Mutating a nanobody against the lipoprotein TssJ, round by round

The target is TssJ, the type VI secretion system lipoprotein from Amaricoccus, and the binder is a nanobody.

Target sequence: MTMRRRDFLVTAAASGLLAGCGGDEPPPPPGPTIVNVMVTGTPGMNPGPDGTDRPLTLFLLRLKETTAFEAADLYAAQADPAAAAGAGLIGMDQLVIPPGGSGAKSLTFEPEATALGLLAFPRDPAGRVWRLVAPVTPHQVTTAKVTLGPGGIVLEMS

Starting nanobody: QVQLVESGGGLVQSGDSLRLSCTASGRTEDIYDMGWYRQAPGKRRELVADIDIDGGTYYADSVKGRFTISRDNTKDTVYLQMNSLKPEDTAVYYCNALTDDGSKLYWGKGTQVTVSS

Here is the predicted structure of the unmutated complex.
């Protein structure tokens, strides 16, 4: 039976669902979901024994649900950042930020990806925010402004 | 890939000394910082002592003057000399290593230290 796809195409083409609206063109498809991540490293982001900062990796996770990510153990997440999100993970990227440096990455979110997860693992995690999650507005271009500093990750979404 | 293996833990009495060792193997040329963390039952893992490749050191206040970290770069090994041990020092001690580009943080499996009164 080869008519399954032909029936679908013929039905869609024959129905004229969009062309019958009084000369109106159909609405444009929804735009992509894009998050432009901008990261700045500041003094104290990852000090070593001599007091000078080491580079620090920021992990950028596109998530379809956040339960496993928010419950992850710090040291298990350190060992395997992708596994920290469990079944919620759609994709992962990273940026290595040198001391006093910056980085940027544009992320295209799949339709099912609804949240941005952030992970950073400084040498001494005590008193530092090492994990954040933020919802992502679909079909918009959003800026995620990330600062890595002595308090850990700071995120501003706009 | 780096693997860290701790040794030297055990059961001792208050006031005793122990020396922990941690040897790195694999792609060790990138290792910059090495150190020791500990986790007591019901507590968060805490930094105990840390040493960079040039011999710069850090100690937690709770162990200053009692513990000494040292490093042999020819053996890729870090040591923790623990003197004047107290029951409060009872914990699993974990070795840790950070690469020179900061992209990888490695942990050992830990070695138990138990200090009885």
């Amino acid at each position: 039976m080869t008519m399954r796809r032909r029936d679908f195409l013929v039905t869609a083409a024959a129905s004229g669902l969009l062309a019958g609206c009084g000369g109106d063109e159909p609405p444009p498809p929804p735009g992509p979901t894009i998050v432009n991540v901008m990261v700045t490293g500041t003094p104290g982001m990852n000090p070593g024994p001599d007091g000078t900062d080491r580079p620090l990796t920021l992990f950028l996770l596109r998530l379809k649900e956040t339960t496993a990510f928010e419950a992850a153990d710090l040291y298990a997440a350190q060992a395997d950042p992708a596994a920290a999100a469990g079944a919620g993970l759609i994709g992962m990227d990273q940026l290595v930020i040198p001391p006093g440096g910056s980085g940027a990455k544009s992320l295209t979110f799949e339709p099912e990806a609804t949240a941005l997860g952030l992970l950073a693992f400084p040498r001494d995690p005590a008193g530092r925010v090492w994990r954040l999650v933020a919802p992502v507005t679909p079909h918009q271009v959003t800026t995620a402004k990330v600062t890595l500093g002595p308090g850990g990750i700071v995120l501003e979404m706009s | 890939q780096v693997q860290l293996v701790e040794s030297g833990g055990g059961l001792v009495q208050s006031g005793d000394s122990l020396r922990l060792s941690c040897t790195a193997s694999g792609r060790t040329e990138d290792i910059y910082d090495m150190g020791w963390y500990r986790q007591a039952p019901g507590k968060r893992r805490e930094l105990v002592a840390d040493i960079d490749i040039d011999g710069g050191t850090y100690y937690a206040d709770s162990v200053k003057g009692r513990f000494t970290i040292s490093r042999d770069n020819t053996k890729d090994t870090v040591y923790l000399q623990m003197n004047s041990l107290k029951p409060e020092d009872t914990a699993v001690y974990y070795c840790n290593a950070l690469t020179d580009d900061g992209s990888k943080l490695y942990w050992g499996k830990g070695t138990q230290v138990t200090v009885s009164s």

Every structure and every change in binding below was computed with a structure prediction model; none of it was measured in a lab.

Round 1 is G56A, in CDR2. Introduced into the starting nanobody, G56A produces a predicted gain in binding to the target. The glycine only grazes target P49, while the new alanine rests against target D50. My inference is that the small methyl group adds a little contact without crowding anything. G56A is kept, so this design becomes the parent.

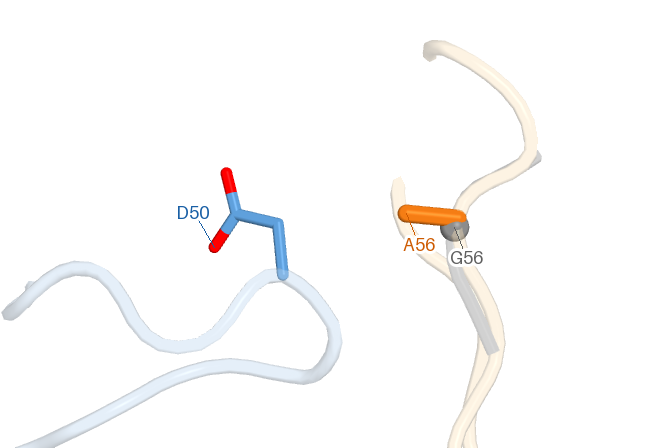
Close-up of binder mutation G56A beside target D50, with the old side chain in gray, the new one in orange and the target in blue. Each close-up shows one of several predicted models, with close polar atoms joined by dashes; a bond that most other predictions lack is treated as absent in the text.

Round 2: tried I53T/L105N, one mutation in CDR2 and one in CDR3; binding to the target holds about steady, per model. Position 53 has no lasting contact with the target before or after. At 105, leucine sits against target Q78, whereas asparagine loses that and only brushes target R123. Presumably the leucine's contact was worth little here. The parent stays as it was.

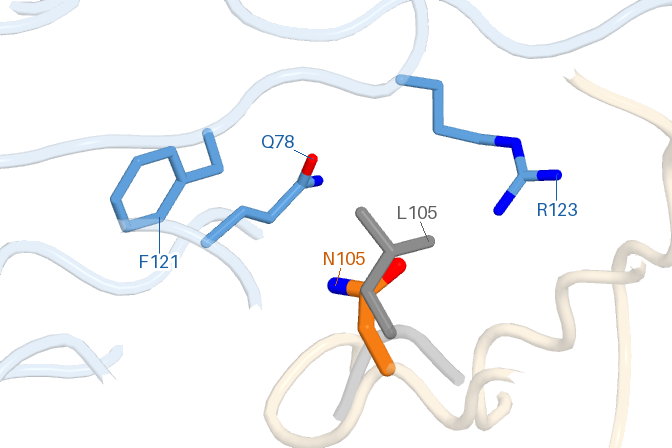
Close-up of binder mutation L105N, with target residues Q78, F121 and R123.

Round 3 is A56Y/G102Y. Relative to the parent, the pair makes the nanobody a poorer predicted binder of the target. That isn't obvious from the contacts. Y56 still lies against target D50, as A56 did. Y102, in CDR3, keeps the backbone hydrogen bond to target T57 that G102 makes, and adds contact with target R54 and P55. Two bulky aromatics arrive together, so neither can be blamed alone. Neither is kept.

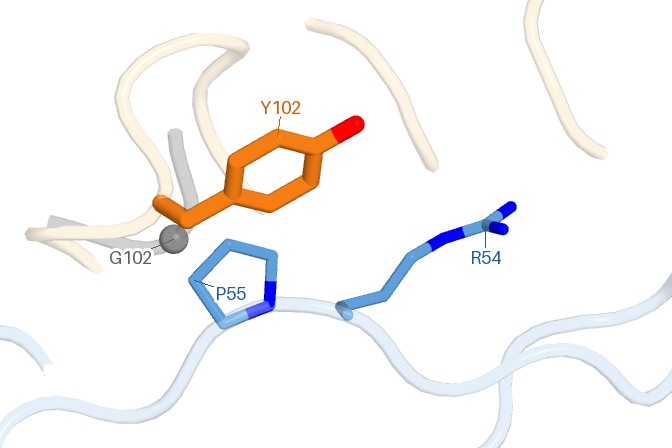
Close-up of binder mutation G102Y, with target residues R54 and P55.

Round 4 is Y58W, in CDR2. With it installed, the nanobody is expected to prove a roughly equivalent binder. Tyrosine packs against target P49, and so does tryptophan. Swapping one large aromatic for another probably leaves this contact much as it was. The mutation isn't carried forward.

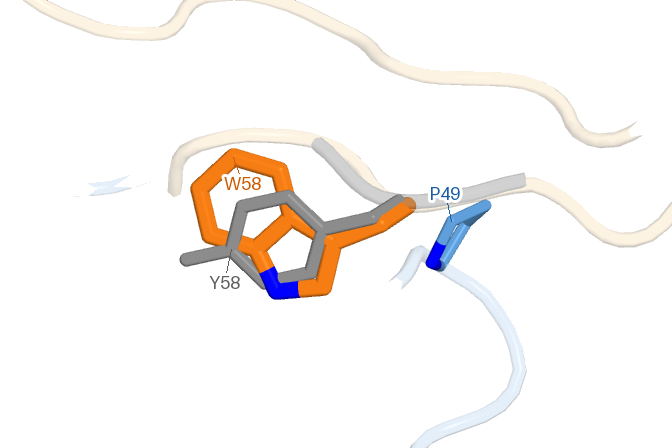
Close-up of binder mutation Y58W, with target residue P49.

Round 5 is D33G/D52M, in CDR1 and CDR2, and its predicted consequence for complex formation with the target is a large loss. In the parent, D33 forms salt bridges with target R54 and R123. D52 also pairs with R54 and touches P49, though it lies near the like-charged target D50. The double mutant gives no trustworthy placement of the nanobody, so there are no new contacts to read. Removing two acids that face arginines is a likely cause, but the pair can't be split. The parent stands.

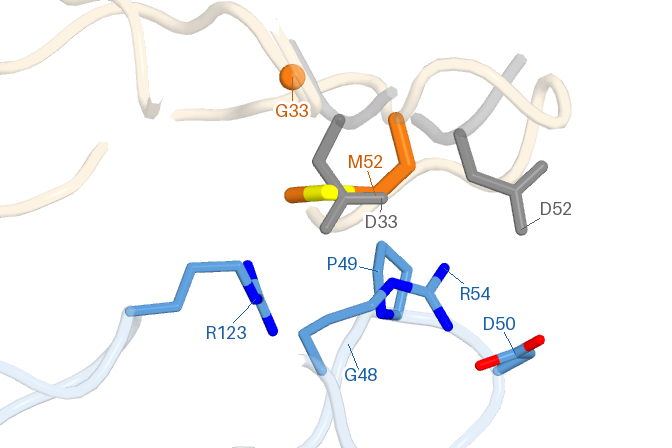
Close-up of binder mutations D33G and D52M, with target residues G48, P49, D50, R54 and R123.

Round 6 is D33E/L98I. In the presence of both, binding to the target appears greatly diminished in the model. D33 is salt-bridged to target R54 and R123, and L98, in CDR3, packs against the same two arginines. Glutamate keeps the negative charge but is longer, and isoleucine is still greasy but differently shaped. Again the model can't place the binder with confidence. Perhaps the fit is tight as well as charged, though which mutation does the damage is unknown. Both are dropped.

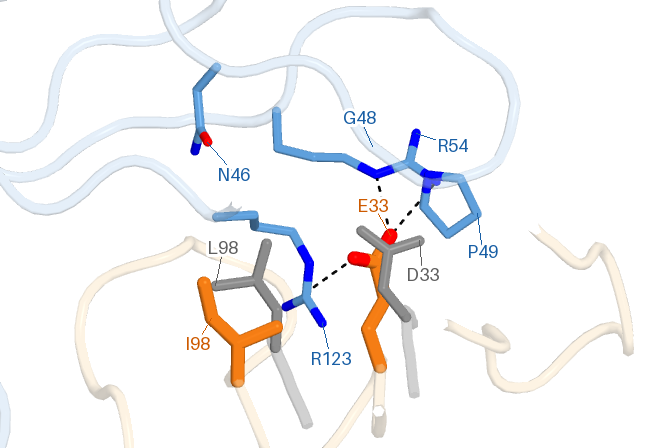
Close-up of binder mutations D33E and L98I, with target residues N46, G48, P49, R54 and R123.

Round 7 is D52A/Y58H. Introduced into the parent, the pair produces a predicted gain in binding to the target. On paper D52A looks costly, since it gives up the salt bridge with target R54. A52 still touches target P49, and so does H58. Nearby, the binder's D54 now comes close to target D50, like charge facing like charge. These contacts don't explain the gain, and the two mutations aren't separated. Both are kept, and the parent now carries A52, A56 and H58.

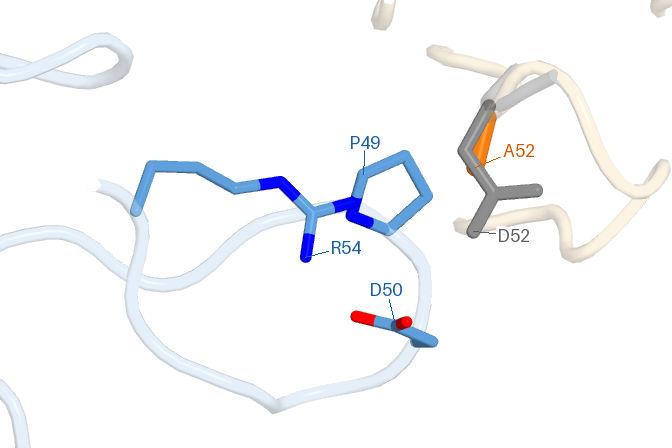
Close-up of binder mutation D52A, with target residues P49, D50 and R54.

Round 8: tried D33Y/D101E; binding to the target drops sharply, per model. In this parent D33 packs on target P49 and pairs with R54, while D101, in CDR3, just grazes P55 and V96. No reliable pose comes back for the variant. Tyrosine has no negative charge to offer R54, which may be part of the problem, but D101E came along with it. The parent is unchanged.

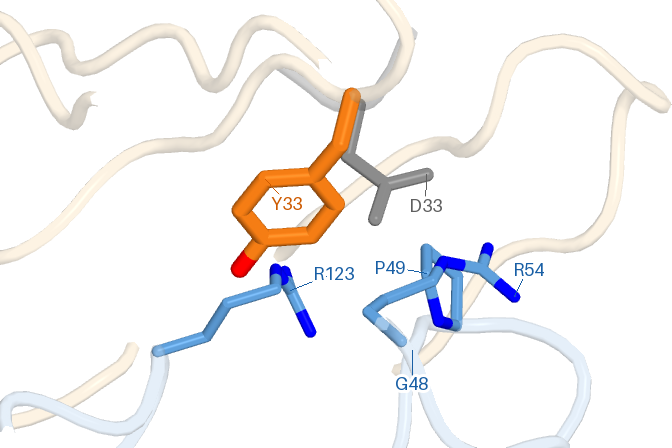
Close-up of binder mutation D33Y, with the variant laid onto the earlier design's pose and target residues G48, P49, R54 and R123 drawn.

Round 9 is D33I/I51V. Relative to the parent, the pair makes the nanobody a far poorer predicted binder of the target. D33 has the same P49 contact and R54 salt bridge as in the previous round, and I51, in CDR2, barely reaches P49. Once more the model is unsure where the nanobody sits. Isoleucine can't pair with an arginine, so losing the charge at 33 is a plausible reason, though not an isolated one. Neither mutation is kept.

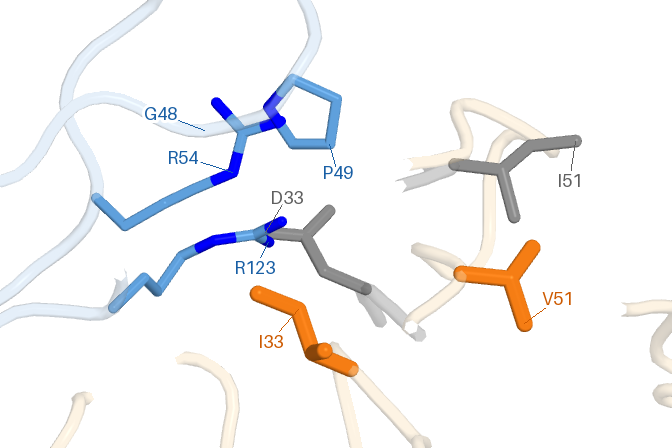
Close-up of binder mutations D33I and I51V, with target residues G48, P49, R54 and R123.

Round 10 is A52D/L105W. With both installed, the nanobody is expected to prove a far superior binder. D52 is the original residue coming back, and it restores the salt bridge with target R54, along with the nearness to target D50. L105 had only light contact with the target; W105 packs against Q78, F121 and R123, and its side chain hydrogen-bonds to the backbone of F121. Elsewhere in CDR3, D100 gains a backbone hydrogen bond to target N46, and D101 now packs on L56 and P55. In exchange, binder D33 and D50 lose their contact with P49. The broad aromatic surface of tryptophan probably helps, but the two mutations share the credit for now. Both are carried forward.

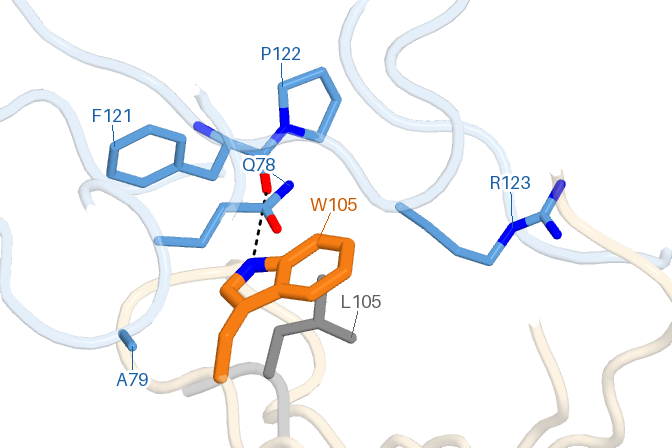
Close-up of binder mutation L105W, with target residues Q78, A79, F121, P122 and R123.

Round 11 is D52N/D101N, and its predicted consequence for complex formation with the target is a large loss. N52 still touches P49 and now hydrogen-bonds to target D50, but the salt bridge with R54 is gone. D101 had packed on L56 and P55 and hydrogen-bonded to T57; N101 merely skims R54 and P55. The whole pose shifts, and D100 and S103 lose their contacts with N46 and T57. Both mutations remove a negative charge, which may be what hurts, but they can't be told apart. The parent stays.

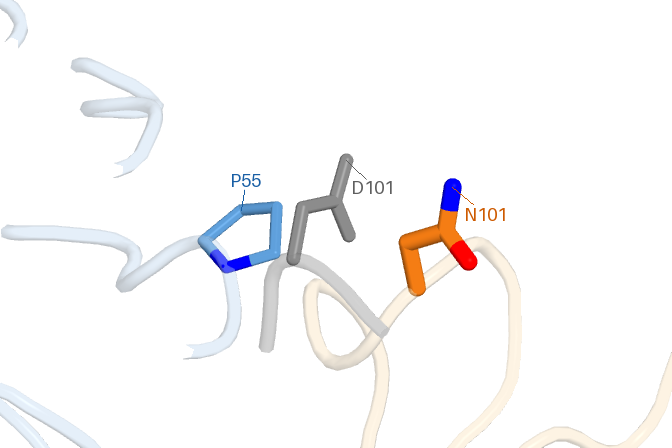
Close-up of binder mutation D101N, with the old binder laid onto the new pose and target residue P55 drawn.

Round 12 is L98M/S103D, both in CDR3. In the presence of the pair, binding to the target appears greatly diminished in the model. M98 packs on target R123 just as L98 did. S103 had packed on T57, while D103 makes only slight contact with T57 and V96. Further off, R45 loses its backbone hydrogen bond to Y75, D100 loses N46, and D101 loses P55. A charge at 103 may suit uncharged T57 and V96 poorly, but L98M isn't ruled out. Neither is kept.

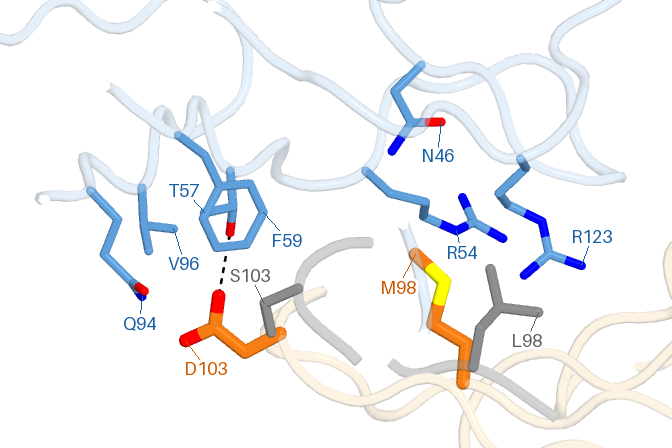
Close-up of binder mutations L98M and S103D, with target residues N46, R54, T57, F59, Q94, V96 and R123.

Round 13 is D101L, on its own. Introduced into the parent, it produces a large predicted loss in binding to the target. L101 still packs on P55, but the contact with L56 and the hydrogen bonds to T57 disappear. D100 and S103 let go of N46 and T57 as well. Since nothing else changed, this loss belongs to position 101. A greasy side chain probably can't replace the polar role of the aspartate. The parent stands.

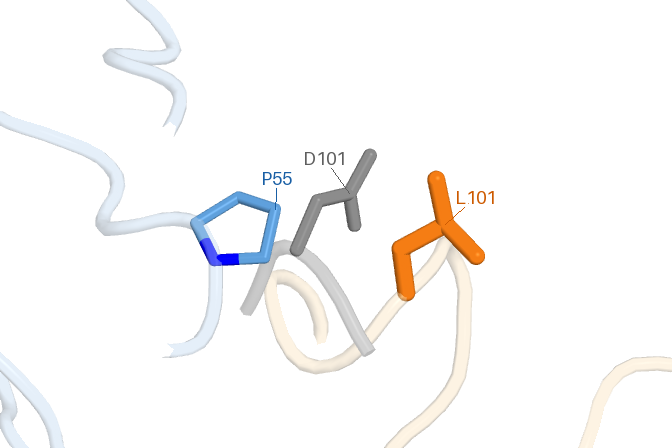
Close-up of binder mutation D101L, with the old binder laid onto the new pose and target residue P55 drawn.

Round 14: tried D52V/D101Y; binding to the target drops sharply, per model. The parent's D52 pairs with R54 and touches P49, and its D101 bonds to T57 and packs on L56 and P55. The variant has no dependable pose, so what replaces those contacts is unknown. Both mutations swap an acid for an uncharged side chain, a likely but unseparated cause. Neither goes forward.

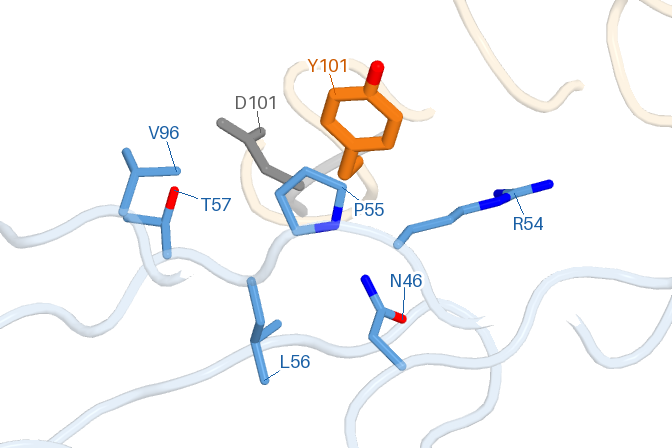
Close-up of binder mutation D101Y, with the variant laid onto the earlier design's pose and target residues N46, R54, P55, L56, T57 and V96 drawn.

Round 15 is W105N, again a single mutation. Relative to the parent, it makes the nanobody a far poorer predicted binder of the target. N105 packs on and hydrogen-bonds to Q78, but the contacts with F121 and R123 are lost. D100 also loses N46, and D101 loses L56 and P55. The small polar side chain probably can't cover the surface tryptophan did. The mutation is rejected.

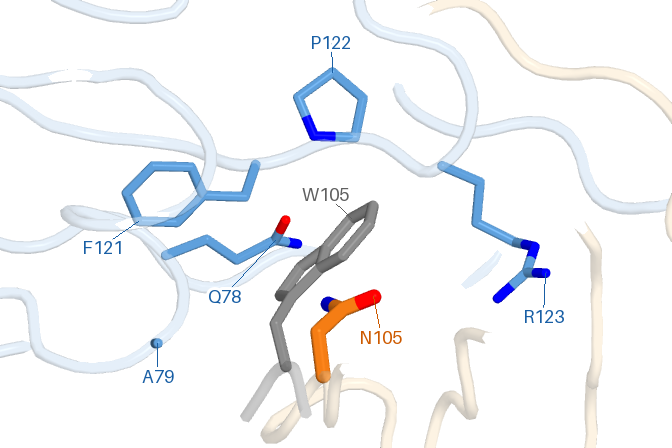
Close-up of binder mutation W105N, with target residues Q78, A79, F121, P122 and R123.

The best design overall is therefore the one from round 10. It differs from the start by G56A, Y58H and L105W, with D52 back to its original identity, and it is predicted to bind far better than the start.

Final nanobody: QVQLVESGGGLVQSGDSLRLSCTASGRTEDIYDMGWYRQAPGKRRELVADIDIDGATHYADSVKGRFTISRDNTKDTVYLQMNSLKPEDTAVYYCNALTDDGSKWYWGKGTQVTVSS

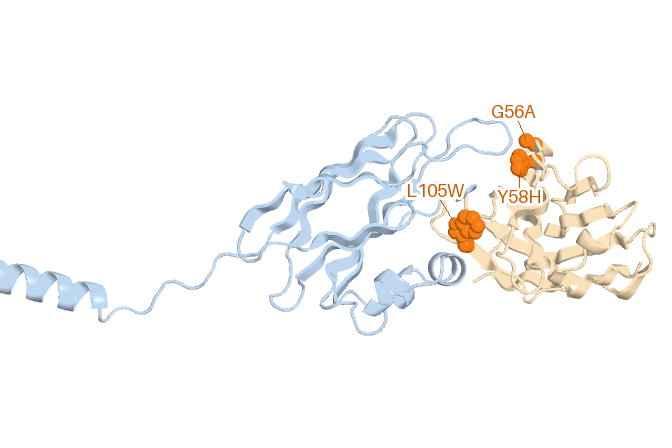
The whole final complex, with the target in pale blue, the nanobody in pale orange and the side chains that differ from the start as orange spheres.

So what does this target want from a binder? The predictions favor a large aromatic at 105, where tryptophan covers Q78, F121 and R123; taking it away is costly even as a lone change. They favor aspartate at 101, beside L56, P55 and T57: leucine fails there alone, and glutamate, asparagine and tyrosine fail in pairs. They also favor aspartate at 33, facing arginines R54 and R123. Glycine, glutamate, tyrosine and isoleucine all do badly there, though always with a partner mutation. At 52, aspartate sits in the best design and pairs with R54, but alanine was tolerated in round 7, so its exact worth is open. Small alanine suits 56, and an aromatic ring at 58 suits P49, with histidine's own benefit unproven. L98 and S103 are best left alone for now, since their changes were only tested in pairs that failed. The main things to avoid are trading away the acids at 33 and 101, and shrinking the side chain at 105 once tryptophan is in place.